# Fitting a minibinder to an aromatic patch ringed with polar groups

How do you cover a patch of aromatic rings without stranding the polar groups around it? That is the problem posed by our target, a bacterial protein containing an Activator of Hsp90 ATPase homologue 1/2-like C-terminal domain. Burying greasy surface generally pays, while burying an unpartnered charge costs.

Target: MSAPTSPPPAQVTVSVSVLGSPDKAWHAFTDPGSIVEWNFASPDWCCPSAKNELREGGAFCYRMEARDGSFGFDFEGVFLELSFPTRIRYALGPDREVTVQFLQQGSTTLVSQSFIPESTHTLEQQKAGWQSILESYKKHVETAAAPRPSVH

Starting 87-residue minibinder: MIVEELLELYRNVKLEDLEKESRKIIKEYVKNVDDSEKVLEKLKKAIRKEINRGDYSFSLILFLHKVYKEAVEKFKEKEEKKKKKKQ

All structures and binding effects here are model predictions, not experimental findings. Each mutant carries replacements in the binder and is compared with its parent, the best design so far.

## 1. Tyr56Trp

Does Tyr56Trp impair binding?

Result: Yes, predicted binding is impaired. Tyr56, in a binder loop, lies against the target's Phe73, Phe75 and Leu92 and hydrogen-bonds to the backbone of Asp74 and Glu76. Tryptophan keeps the phenylalanines and takes over a backbone bond to target Arg96, but loses the rest, suggesting that tyrosine's shape and hydroxyl matter.

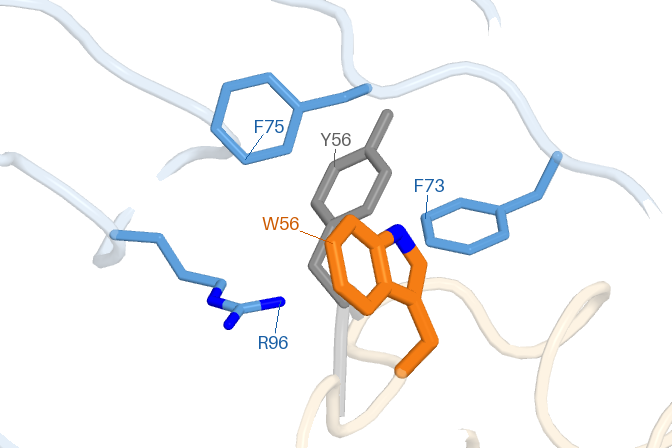
Tyr56Trp near target Phe73, Phe75 and Arg96, with the old side chain gray, the new one orange and target residues blue. Here and below, any dashes link polar atoms that lie close in one sampled model; some don't hold up in repeat predictions, and the text doesn't count them.

## 2. Lys69His

If we make Lys69His, do we lose affinity?

Result: Yes, predicted affinity falls. Lys69, on helix 4, forms a salt bridge with the target's Asp44. Histidine, shorter and mostly neutral, merely touches that residue.

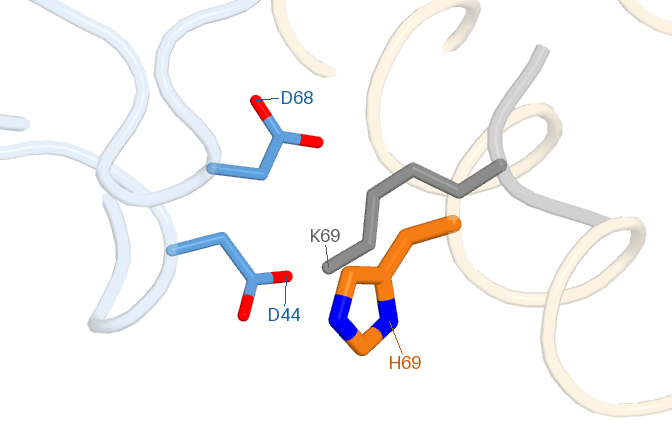
Lys69His beside target Asp44 and Asp68.

## 3. Leu15Thr and Phe58Gly

Do Leu15Thr and Phe58Gly tend to improve or spoil binding?

Result: They tend to spoil it in the model. Phe58, on helix 4, nestles among the target's Met64, Phe73, Phe75, Gly129, Trp130 and Ile133. Glycine vacates this pocket, and binder Tyr56 loses its hydrogen bonds. That is the likelier culprit, though Thr15 on helix 2 also gives up leucine's contact with target Glu124.

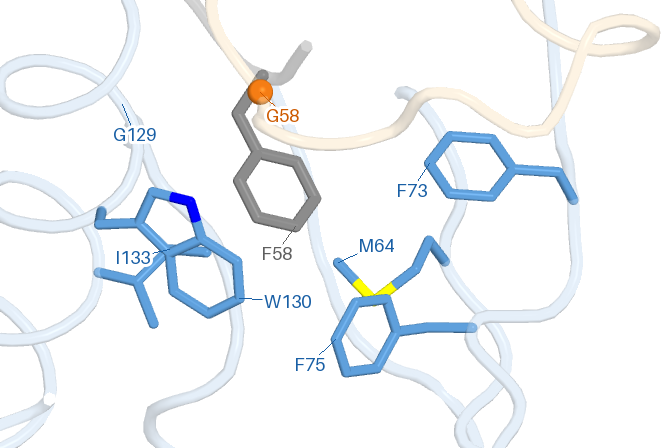
Phe58Gly amid target Met64, Phe73, Phe75, Trp130 and Ile133.

## 4. Val33Thr and Lys69Met

What should we expect from Val33Thr with Lys69Met?

Result: Probably stronger binding, so both carry forward. Loop position 33 makes no lasting target contact either way. Met69, like histidine earlier, trades the salt bridge for simple contact with target Asp44. The bridge therefore looks dispensable, but the contacts don't explain the gain.

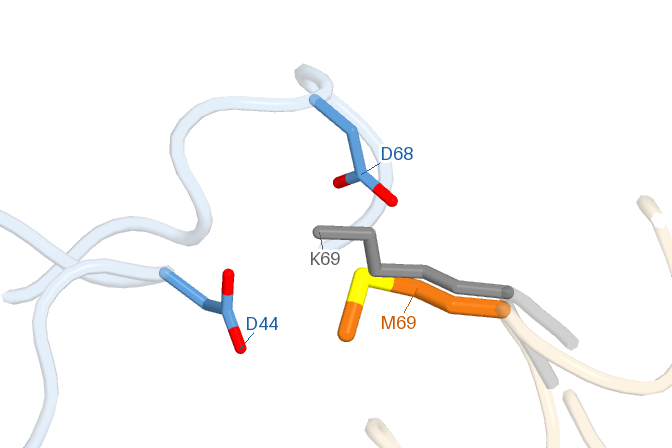
Lys69Met beside target Asp44 and Asp68.

## 5. Leu62Ile

Does Leu62Ile impair binding?

Result: No, it improves predicted binding and joins the parent. This helix 4 side chain shifts from the target's Ala41 and Trp45 to Ala41 and Ser42. Branching closer to the backbone may suit this target loop better.

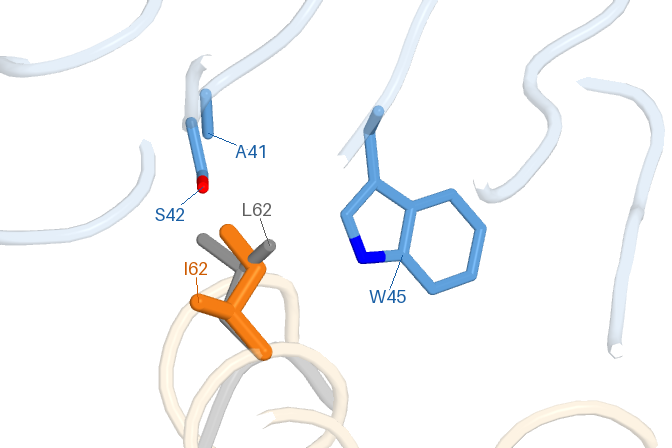
Leu62Ile near target Ala41, Ser42 and Trp45.

## 6. Leu15Ile and Arg48His

Do we lose affinity with Leu15Ile and Arg48His?

Result: No, predicted affinity is about the same, and the parent stays. Ile15 only grazes the target's Glu124, where leucine rested. His48, on helix 3, meets target Phe71 as arginine did, so a positive charge seems optional there.

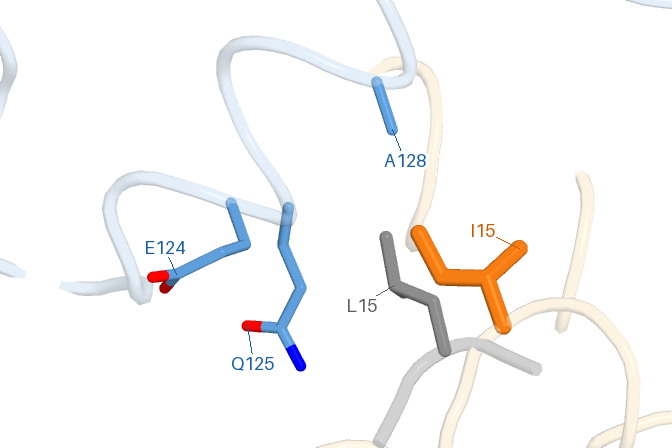
Leu15Ile near target Glu124, Gln125 and Ala128.

## 7. Ile47Glu and Ser59Gln

Do Ile47Glu and Ser59Gln help or hurt?

Result: They are predicted to hurt badly. In the parent, Ile47 on helix 3 leans on the target's Phe71, while Ser59 on helix 4 skims Gln125, Ala128 and Gly129. The mutant cannot be placed reliably, so we can only infer that a charge against the ring, crowding at 59, or both are responsible.

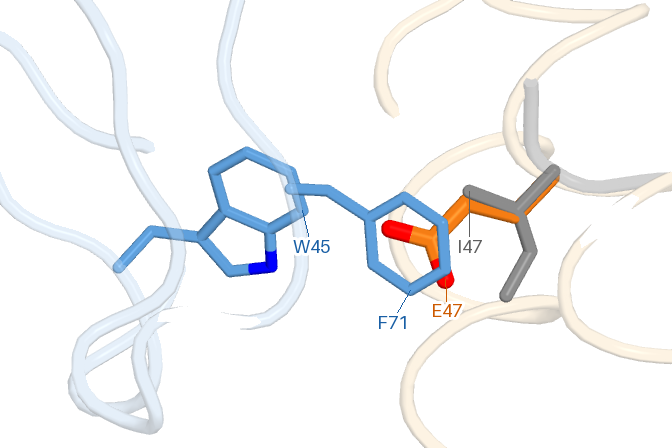
Ile47Glu, laid onto the parent's pose, near target Trp45 and Phe71.

## 8. Tyr56Leu and Phe58Asp

What would Tyr56Leu with Phe58Asp do to binding?

Result: Probably weaken it. Leu56 loses all of tyrosine's steady contacts, and Asp58 reaches only Phe73 and Phe75 of the target's pocket, a poor setting for a carboxylate. New hydrogen bonds from binder Arg48 to the target backbone evidently don't compensate.

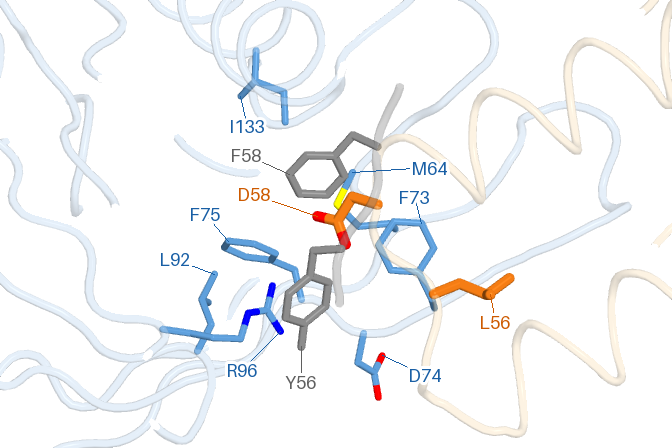
Tyr56Leu and Phe58Asp near target Met64, Phe73, Phe75, Leu92 and Ile133.

## 9. Ser57Asp and Ile61Phe

Do Ser57Asp and Ile61Phe impair binding?

Result: No, they improve predicted binding, and both are kept. Phe61, on helix 4, meets the target's Trp45 and Phe73 as isoleucine did, perhaps covering them more fully. Loop residue 57 loses its hydrogen bond to target His121, while binder Val13 gains a backbone bond to target Gln125. Neither replacement can claim the credit alone.

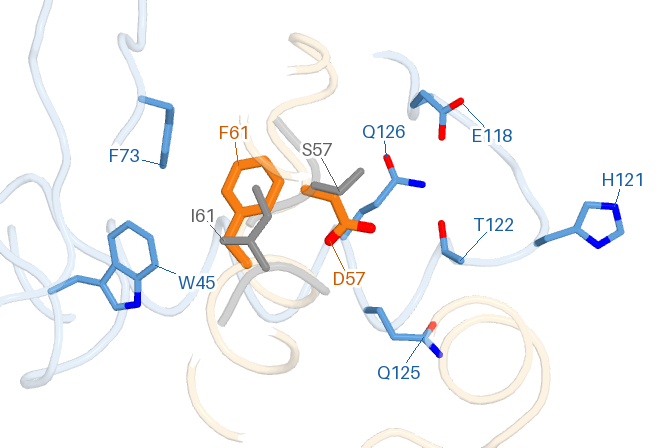
Ser57Asp and Ile61Phe near target Trp45, Phe73, His121 and Gln125.

## 10. Phe58Tyr and Phe61Ile

If we make Phe58Tyr and Phe61Ile, do we lose affinity?

Result: Yes, computed affinity falls. Both positions keep their target partners, so the contacts explain little. Tyrosine may bury its hydroxyl unfavorably, or the smaller Ile61 may fit less snugly.

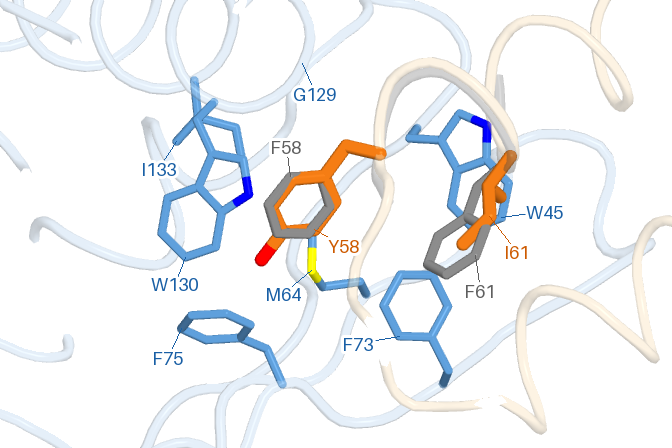
Phe58Tyr and Phe61Ile among target Trp45, Met64, Phe73, Phe75 and Trp130.

## 11. Phe58Ser and Ile62Val

Do Phe58Ser and Ile62Val improve or spoil binding?

Result: They spoil predicted binding severely. Ser58 abandons the pocket and touches the target's His121 instead, while the shorter Val62 hardly reaches Ala41 and Ser42. Both changes plausibly leave hydrophobic gaps.

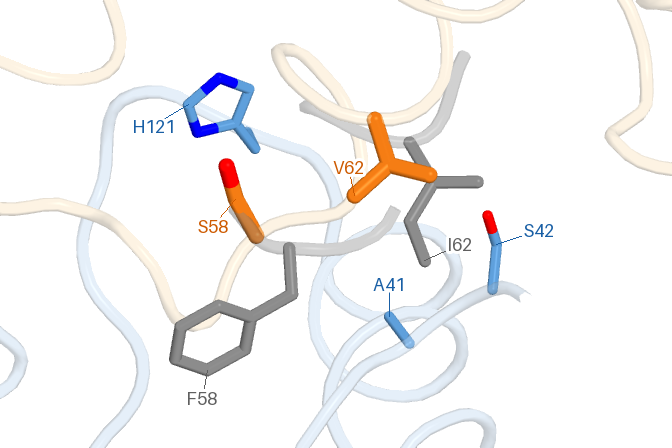
Phe58Ser and Ile62Val near target Ala41, Ser42 and His121.

## 12. Lys44Val

What should Lys44Val do to binding strength?

Result: Probably little, so the parent stands. On helix 3, lysine touches the target's Ser70 and Phe71. Valine keeps only Phe71, which apparently suffices.

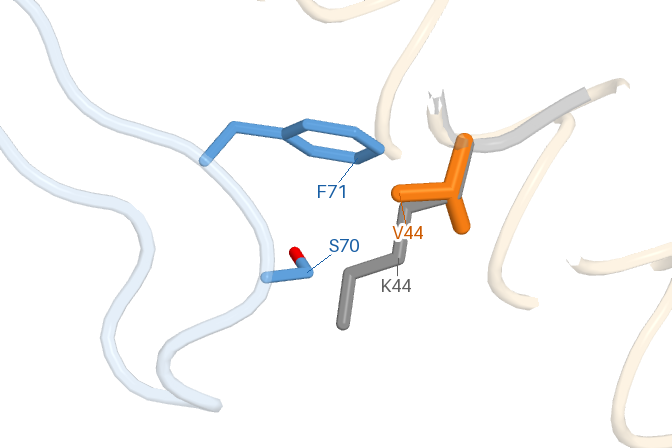
Lys44Val beside target Ser70 and Phe71.

## 13. Asp57Ser and Tyr68Met

Do Asp57Ser and Tyr68Met impair binding?

Result: Yes, predicted binding is heavily impaired. Position 57 only brushes the target either way. Tyr68, on helix 4, covers target Ser70 and Phe71, whereas methionine keeps just Phe71. Binder Val13 also loses its bond to target Gln125. The missing ring may matter, but so may an indirect role of Asp57.

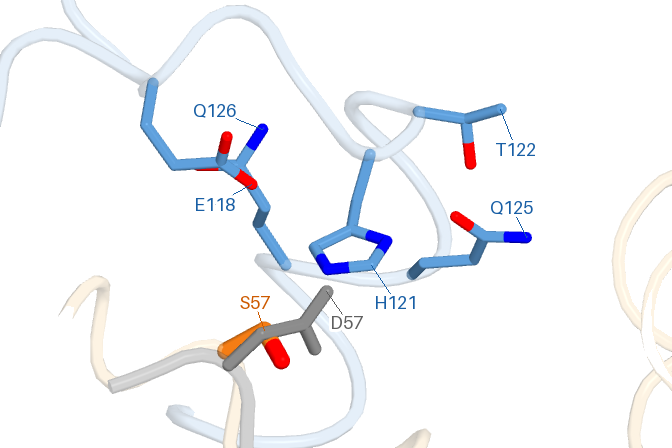
Asp57Ser near target Glu118, His121, Thr122, Gln125 and Gln126.

## 14. Val13Leu and Arg48Lys

Do we lose affinity with Val13Leu and Arg48Lys?

Result: No, modelled affinity is roughly kept, and the parent is unchanged. Loop residue 13 bonds to the target's Gln125 through its backbone, which leucine preserves. Lys48, like arginine, rests against target Phe71.

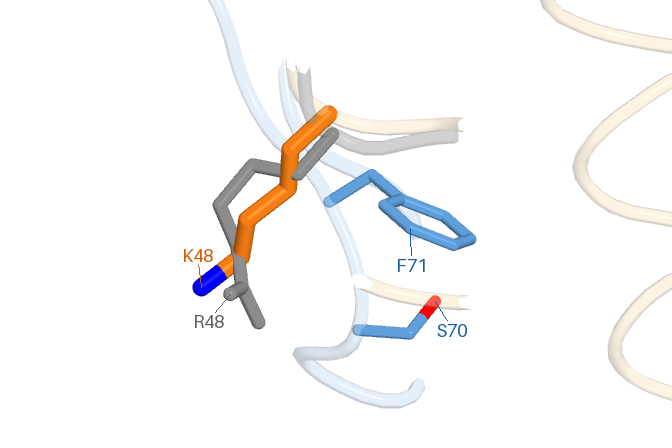
Arg48Lys beside target Ser70 and Phe71.

## 15. Ile47Gln

Does Ile47Gln tend to help or hurt?

Result: It tends to hurt predicted binding. Glutamine still touches the target's Phe71, but binder Arg48 and Ile51 lose that ring, and Ile51 also leaves target Trp45. With the earlier glutamate mutant, this suggests that a nonpolar residue here helps seat helix 3.

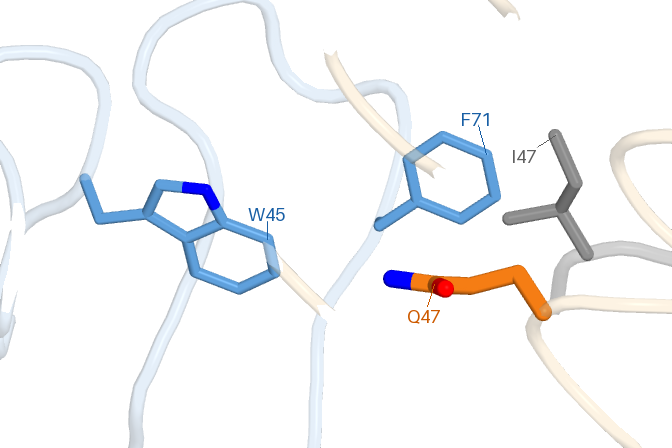
Ile47Gln near target Trp45 and Phe71.

## 16. Tyr10Leu and Arg48Tyr

What would we expect from Tyr10Leu with Arg48Tyr?

Result: Probably weaker binding. Tyr10, on helix 1, lies against the target's Thr122 and Gln125 and makes a backbone bond to the latter; leucine holds neither. Tyr48 keeps target Phe71 and adds a hydrogen bond to Gly72's backbone. Losing Tyr10 seems the likelier cause, though it is not isolated.

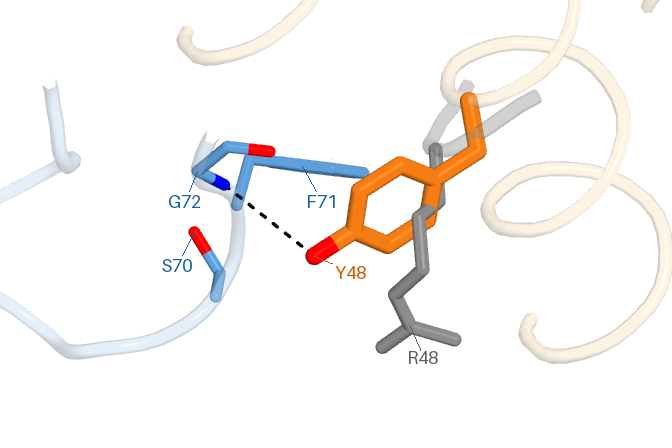
Arg48Tyr beside target Ser70, Phe71 and Gly72.

## What this target wants

The best design is mutant 9, carrying Val33Thr, Ser57Asp, Ile61Phe, Leu62Ile and Lys69Met. It is predicted to bind far better than the start, with a confidently modelled interface.

Final sequence: MIVEELLELYRNVKLEDLEKESRKIIKEYVKNTDDSEKVLEKLKKAIRKEINRGDYDFSLFIFLHKVYMEAVEKFKEKEEKKKKKKQ

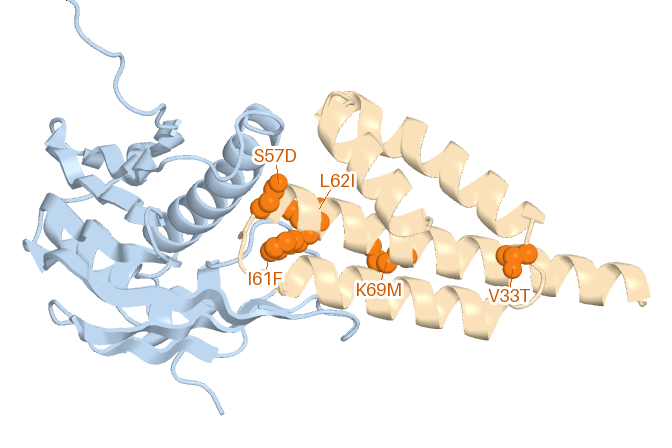
The final complex, with the target pale blue, the binder pale orange and side chains that differ from the start as orange spheres.

The predictions favor an aromatic center on the binder: Phe58 in the hydrophobic pocket, Tyr56 combining ring contact with hydrogen bonds to the target backbone, and Phe61 against target Trp45 and Phe73. Around it, they favor isoleucine at binder positions 47 and 62, and retaining Tyr10, Asp57 and Tyr68, although those three were changed only in pairs. Binder Ile51 and His65 also contact the target's rings but were never varied.

Binder positions 13, 44 and 48 appear more forgiving, and 69 seems not to need a salt bridge. The predictions argue against small or polar residues at 58, polar ones at 47, and trading away Tyr56, even for a larger ring.